The target is a rhodanese domain-containing protein from the Hyphomicrobiales, an order of bacteria, and the sequence shown may be just one domain of it.

Target sequence: MNRRAFLLLAATCSLPRHAEAQTPLPSLSVRETHEAVKAGKLVLVDIRTSEEWADTGVPEGAIKLDMTGSAFEVRLAALKLDHPGKPIALICRTGNRTSTLQKKLAGRGWTNLIDVRGGLLGNPKDKGWLAEGLPVTTYP

The binder is a nanobody, numbered sequentially along its chain rather than by an antibody scheme.

Starting nanobody: EVQLVESGGGLVQAGGSLRLFCAASGFTVSKYNMAWLRQAPGKRREWVALIYLDGSPSYADSVKDRFTISRDNAKNTVSLQMNSLKPEDTAIYFCARLYVMEVDLWGQGTQVTVSS

The site on the target combines helical residues (Phe72, Glu73, Val74, Ala77, Ala78, Lys80, Leu81, Leu105 and Arg108) with loop residues (Ser70, Ala71, Gly109, Trp110 and Thr111). It offers hydrophobic surface, charges of both signs and exposed backbone. The nanobody meets it with all three binding loops, CDR1 to CDR3, and part of its framework. Every structure and change in binding described here is computed, and none has been confirmed by measurement.

Each round mutates the current lead, initially the starting nanobody, and is judged against it.

In round 1, what happens when the binder's Ser58, in CDR2, changes to Asn?

Prediction: The modelled interaction gets stronger. Serine hydrogen-bonds to the target's backbone at Ser70 and Val74. Asparagine keeps those bonds, adds one to the backbone of Glu73, and rests against Glu73 and Val74, plausibly because it reaches farther. The binder's Asp61 also gains a hydrogen bond to Ser70. Asn58 enters the current lead.

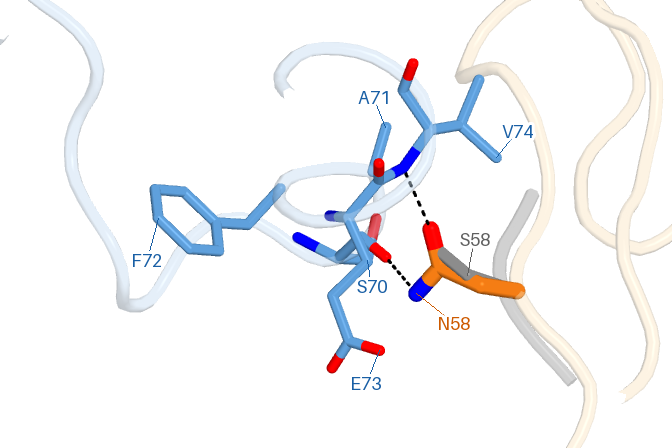
Ser58 to Asn beside target residues Ser70 to Val74, with the old side chain gray, the new one orange and the target's residues blue. The close-ups each come from a single predicted structure, whose polar contacts are dashed; the text goes by what most predictions agree on, which may be fewer bonds.

Round 2 takes the same position from Asn58 to Phe. How does an aromatic ring compare?

Prediction: Predicted binding is essentially unchanged, and Asn58 stays. The ring gives up the backbone hydrogen bonds and lies against the target's Glu73 and Arg108. Elsewhere in the binder, Glu102 meets Lys80, Leu50 leaves Val74 and Asp61 loses its bond to Ser70. New packing may offset the lost polar contacts.

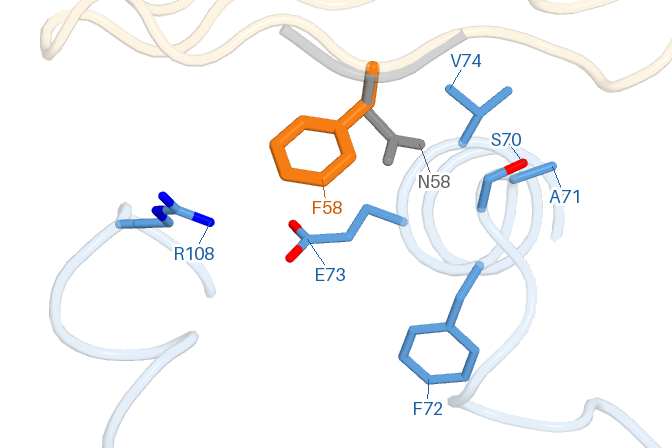
Asn58 to Phe, with target residues Ser70 to Val74 and Arg108.

What follows in round 3 from changing Leu50 to Ala in the binder's CDR2?

Prediction: Predicted affinity decreases sharply, so Leu50 is retained. Leucine sits against the target's Val74, a natural hydrophobic pairing. The alanine variant cannot be placed reliably on the target, so its contacts are unknown, but a methyl group is probably too short to cover that valine.

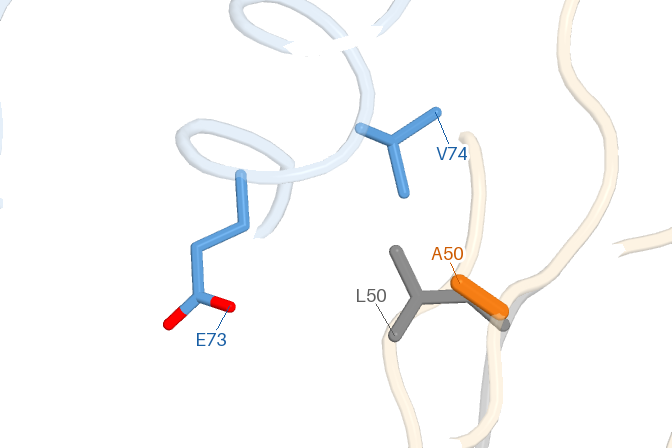
Leu50 to Ala near the target's Glu73 and Val74.

Round 4 changes the binder's Asn58 to Asp. What does a negative charge do here?

Prediction: The calculation shows no clear preference, and the current lead stands. Aspartate bonds to the target's backbone at Glu73 and Val74, though not Ser70, and touches Ala71 and Val74. The binder's Trp47 and Glu102 gain contacts, while Leu50, Lys64 and Val100 lose theirs. Since Asn, Phe and Asp fare alike, the packing that each offers beyond serine may matter more than any particular hydrogen bond.

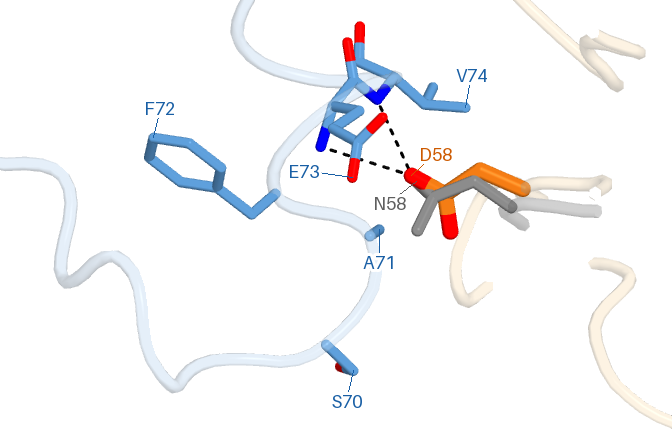
Asn58 to Asp alongside target residues Ser70 to Val74.

How does the binder's CDR3 respond to Met101 to Tyr in round 5?

Prediction: The mutation is strongly disfavored by the calculation and is dropped. Methionine nestles against the target's Lys80 and Trp110, whereas tyrosine yields no trustworthy model of the complex. A broad, rigid ring may not fit where a flexible chain does.

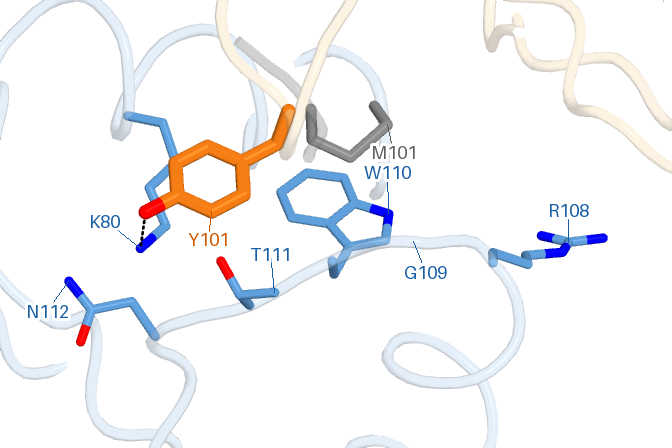
Met101 to Tyr, with the target's Lys80 and Arg108 to Asn112.

Round 6 lengthens a side chain in the binder's CDR1, Asn33 to Gln. What is the effect?

Prediction: Predicted binding is greatly reduced, and Asn33 remains. Both amides hydrogen-bond to the backbone of the target's Arg108, so the contacts do not explain the loss. Accommodating the extra methylene may shift the binder unfavorably.

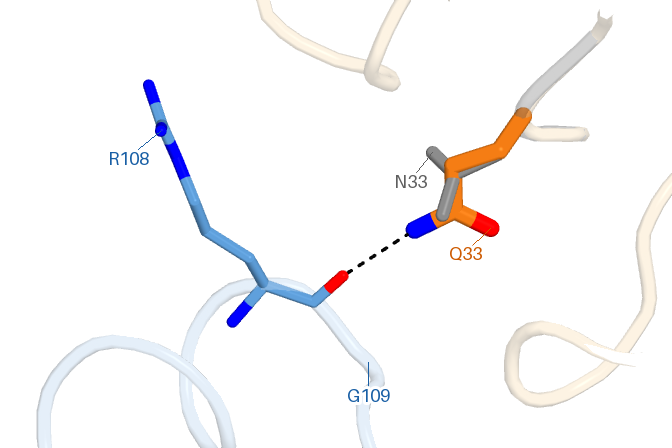
Asn33 to Gln near the target's Arg108 and Gly109, with the old binder laid onto the new pose.

What comes of pairing Tyr52 to Arg with Ser56 to Ala, both in the binder's CDR2, in round 7?

Prediction: The pair is predicted to weaken binding severely, and neither mutation is kept. Tyr52 hydrogen-bonds to the target's Glu73 and Trp110 and lies against Glu73 and Arg108, while Ser56 bonds to Arg108. The variant has no dependable placement. Putting a positive charge near Arg108 could be costly, but this round cannot separate the mutations.

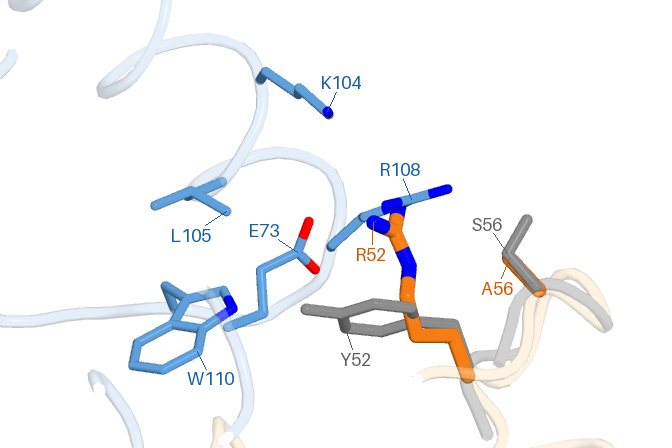
Tyr52 to Arg and Ser56 to Ala near the target's Glu73, Arg108 and Trp110, with the variant laid onto the earlier design's pose.

Round 8 changes the binder's Met101 to Val. How does a smaller hydrophobic residue fare?

Prediction: The modelled interaction gets much weaker, so Met101 stays. Again no reliable complex emerges to compare with methionine's contacts to the target's Lys80 and Trp110. With both a large ring and a short branched chain disfavored, the spot seems to suit something long, slim and flexible.

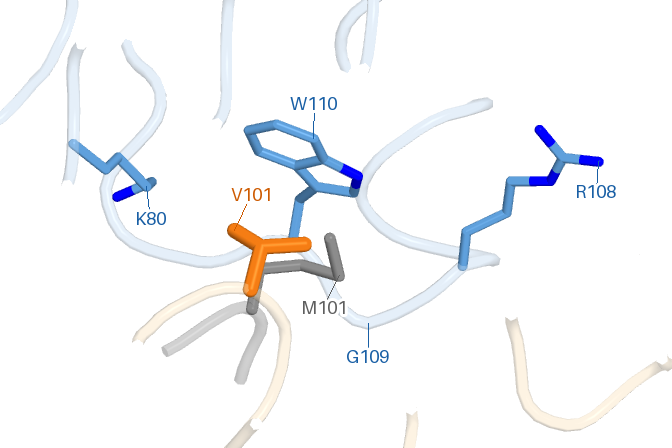
Met101 to Val, with the target's Lys80, Arg108, Gly109 and Trp110.

In round 9, what does Asn33 to His do in the binder's CDR1?

Prediction: Predicted affinity decreases steeply, and the mutation is discarded. Histidine preserves the hydrogen bond to the target's Arg108 backbone, although the binder's Asn58 loses its bond to Glu73. That alone hardly explains so large a drop. Glutamine and histidine are both bigger than asparagine, which suggests that space is tight.

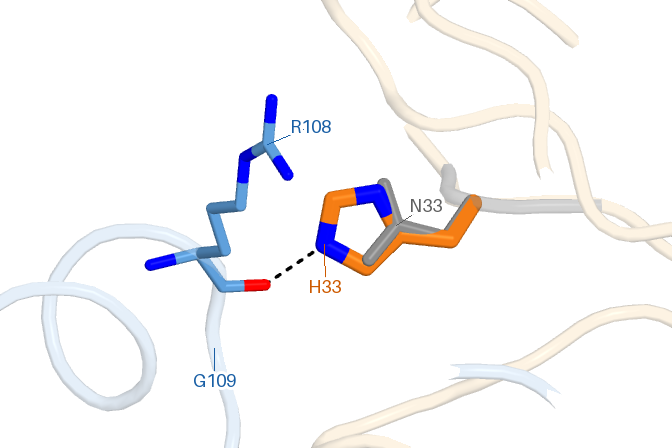
Asn33 to His beside the target's Arg108 and Gly109, with the old binder laid onto the new pose.

Round 10 changes the binder's Tyr52 to Gln. How does an amide compare with the phenol ring?

Prediction: The calculation strongly disfavors it, leaving Tyr52 in place. Glutamine still touches the target's Arg108 and bonds to Trp110, but loses all contact with Glu73. The binder's Ser56 also lets go of Arg108, and Val100 of Thr111. Tyrosine's ring and hydroxyl appear to bridge the site in a way glutamine cannot.

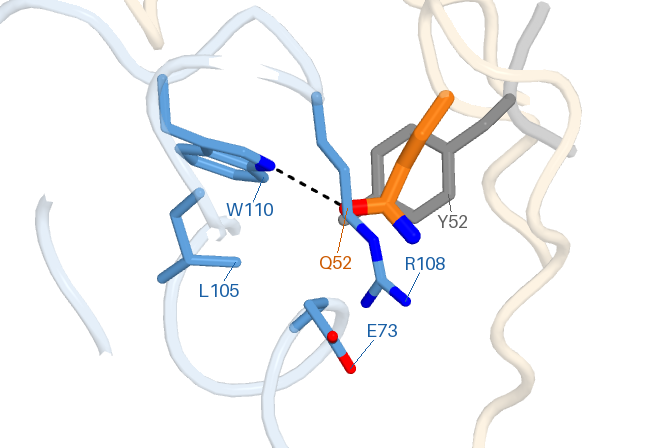
Tyr52 to Gln among the target's Glu73, Leu105, Arg108 and Trp110.

What happens in round 11, when the binder's CDR2 takes both Asp54 to Arg and Tyr59 to Leu?

Prediction: Predicted binding is reduced, and both mutations are set aside. Asp54 forms a salt bridge with the target's Arg108, whereas arginine finds no lasting partner. Position 59 only grazes Ser70, Ala71 and Val74 with either residue. The binder's Asp61 gains contact with Ala71, and Leu50 loses Val74. The charge reversal is the likelier cause, though it is not tested alone.

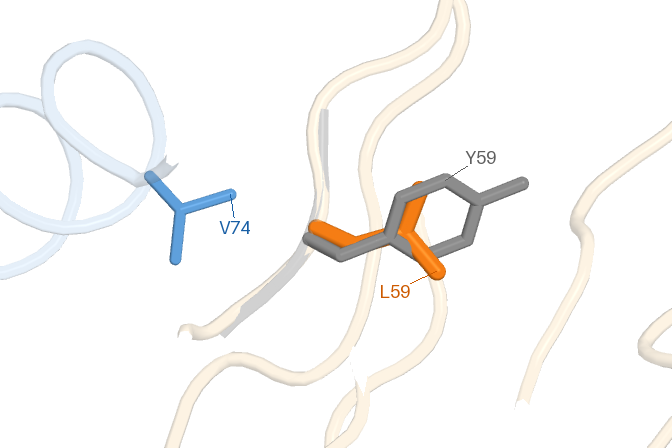
Tyr59 to Leu near the target's Val74.

Round 12 shortens a side chain in the binder's CDR3, Val100 to Ala. What results?

Prediction: Predicted affinity increases, and Ala100 joins Asn58 in the current lead. Both valine and alanine touch the target's Thr111, so the contacts give no direct explanation. The smaller residue may let the loop settle with less crowding.

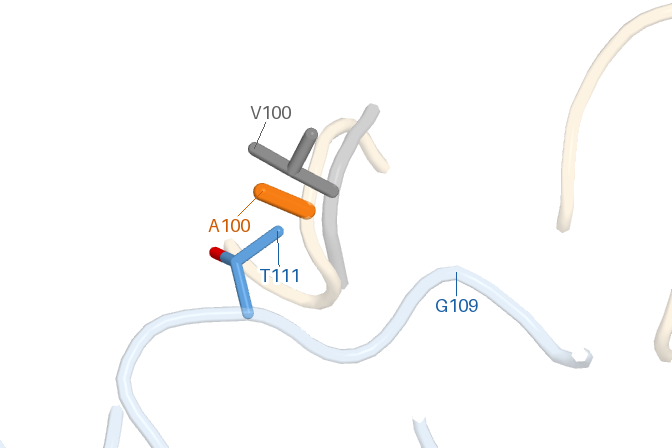
Val100 to Ala beside the target's Gly109 and Thr111.

How does Thr28 to Ser, in the binder's CDR1, play out in round 13?

Prediction: Predicted binding is about the same, and Thr28 is kept. Neither residue makes sustained contact with the target, so removing a methyl group has little to act on.

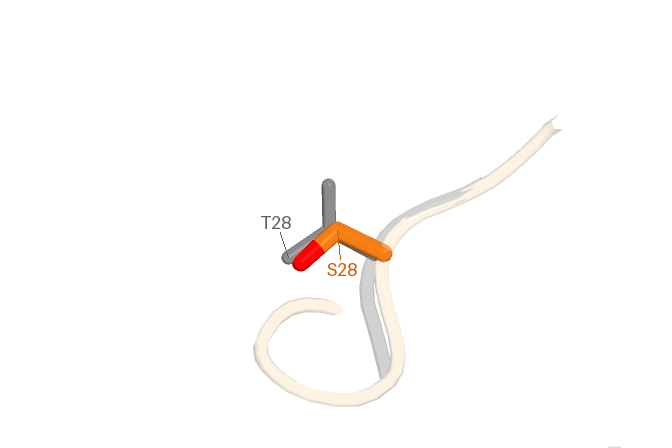
Thr28 to Ser, with no target residue close enough to be drawn.

Round 14 combines Leu50 to Tyr in the binder's CDR2 with Ala100 to Val in CDR3. What do they do together?

Prediction: The modelled interaction gets far weaker, and the current lead is retained. Tyr50 keeps contact with the target's Val74 and adds a hydrogen bond to Glu73, while position 100 still touches Thr111. The binder's Trp47 gains a bond to the Ala77 backbone, and Asp61 gains contact with Ala71 and a salt bridge to Arg75. However, Asn33 loses its bond to Arg108, Tyr52 its packing against Glu73, and Asn58 its bond to Ser70.

Restoring valine undoes the gain of round 12, and the bulky tyrosine may add to the cost by displacing its neighbors. New contacts need not mean a better fit.

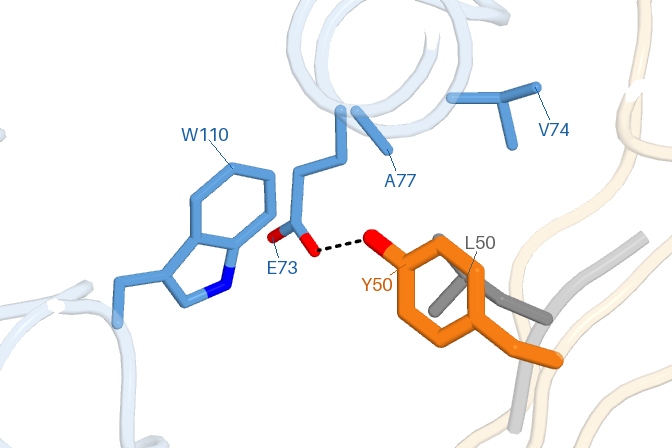
Leu50 to Tyr, with the target's Glu73, Val74, Ala77 and Trp110.

In round 15, what does the binder's Ser56 to Ala do on its own?

Prediction: Predicted affinity hardly moves, and Ser56 stays. The hydrogen bond to the target's Arg108 gives way to a glancing contact, so that bond seems dispensable. This points to Tyr52 to Arg as the main cause of the loss in round 7.

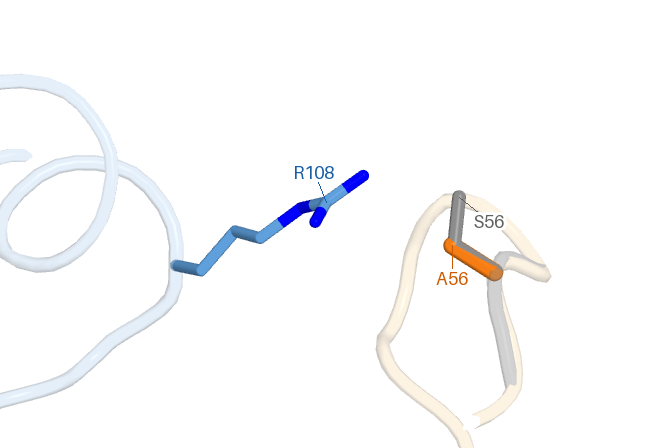
Ser56 to Ala near the target's Arg108, with the old binder laid onto the new pose.

Round 16 alters neighbors in the binder's CDR3, Glu102 to Leu and Val103 to Pro. How does the design respond?

Prediction: The pair is predicted to strengthen binding, and both mutations enter the current lead. Going into this round, Glu102 lies against the target's Lys80 and forms a salt bridge with it. Leucine gives up that bridge but contacts both Lys80 and Leu81. Proline brushes Leu81, where valine had no stable contact, and the binder's Trp47 now reaches Leu81 too.

Covering hydrophobic surface may be worth more than the charge pair, and proline may stiffen the loop. Neither mutation can be credited separately.

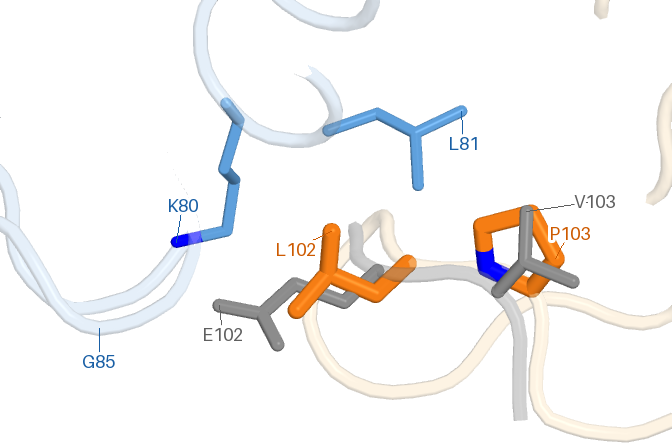
Glu102 to Leu and Val103 to Pro, with the target's Lys80, Leu81 and Gly85.

What is the effect in round 17 of Tyr52 to Phe in the binder's CDR2 together with Leu102 to Tyr in CDR3?

Prediction: Predicted binding is reduced, so neither is carried forward. Phe52 still lies against the target's Glu73 and Arg108 but, lacking a hydroxyl, cannot bond to Glu73 or Trp110. Tyr102 keeps Lys80 and loses Leu81. The binder's Trp47 also leaves Val74, while Leu50 gains contact with Glu73. Either mutation, or both, could be responsible.

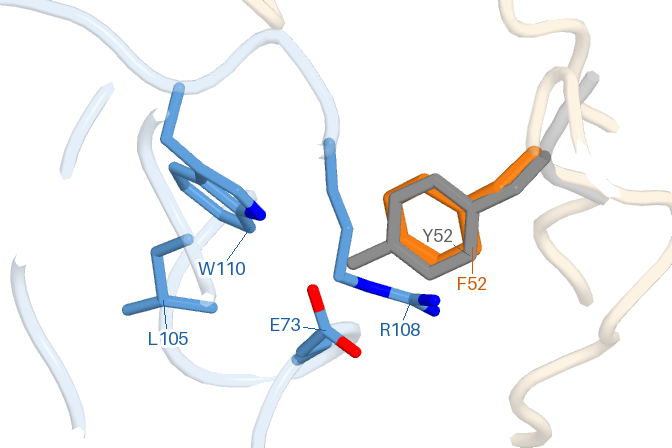
Tyr52 to Phe among the target's Glu73, Leu105, Arg108 and Trp110.

Round 18 makes the binder's Tyr59 to Leu mutation alone. What does it do?

Prediction: The modelled interaction is effectively unchanged, and Tyr59 remains. Both residues merely skim the target's Ser70, Ala71 and Val74. This supports Asp54 to Arg as the source of the loss in round 11.

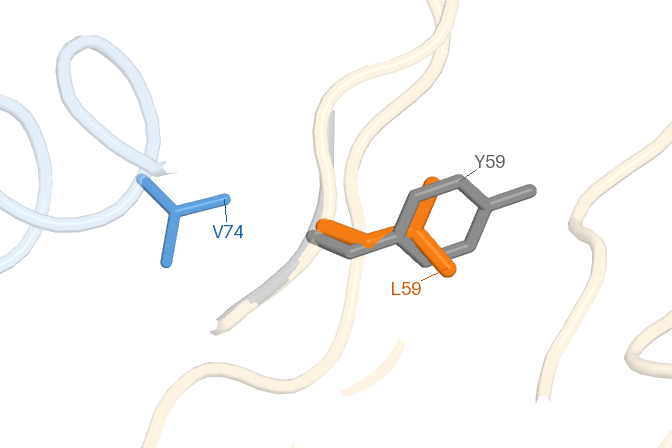
Tyr59 to Leu beside the target's Val74.

The best design overall is the lead from round 16, carrying Ser58 to Asn, Val100 to Ala, Glu102 to Leu and Val103 to Pro. Its interface is modelled with confidence, and its predicted binding is greatly improved over the start.

Final nanobody: EVQLVESGGGLVQAGGSLRLFCAASGFTVSKYNMAWLRQAPGKRREWVALIYLDGSPNYADSVKDRFTISRDNAKNTVSLQMNSLKPEDTAIYFCARLYAMLPDLWGQGTQVTVSS

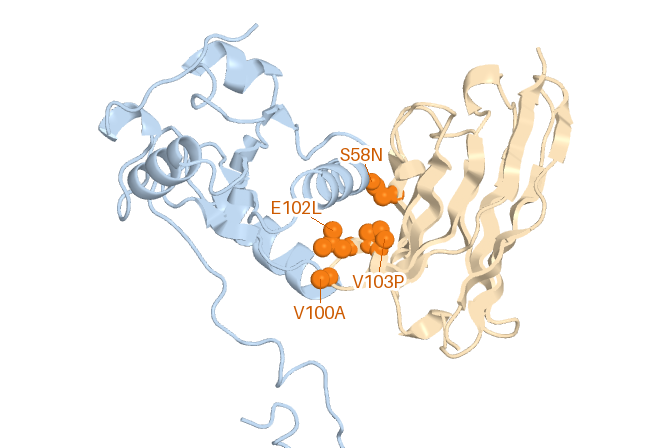
The whole final complex, with the target pale blue, the binder pale orange and the side chains that differ from the start as orange spheres.

For this target, the predictions favor hydrophobic cover of the helix running from Val74 to Leu81. The binder supplies it with a mid-sized leucine at 50, the framework's Trp47 (never varied here), and Leu102 paired with Pro103. Between the target's Lys80 and Trp110 they favor a flexible methionine at binder position 101, and beside Thr111 a small alanine at 100.

Around the target's Arg108, they favor a compact asparagine at binder position 33, an acidic residue at 54, and a tyrosine at 52 that also reaches Glu73 and Trp110. At 58, asparagine is preferred to serine, with aspartate and phenylalanine doing about as well. Positions 28, 56 and 59 tolerate the substitutions tried.

The predictions argue against enlarging position 33, shrinking 50, or replacing Met101 with a ring or a short branched chain. Losing Tyr52 is also disfavored, as probably are a bulky ring at 50 and a positive charge facing the target's Arg108.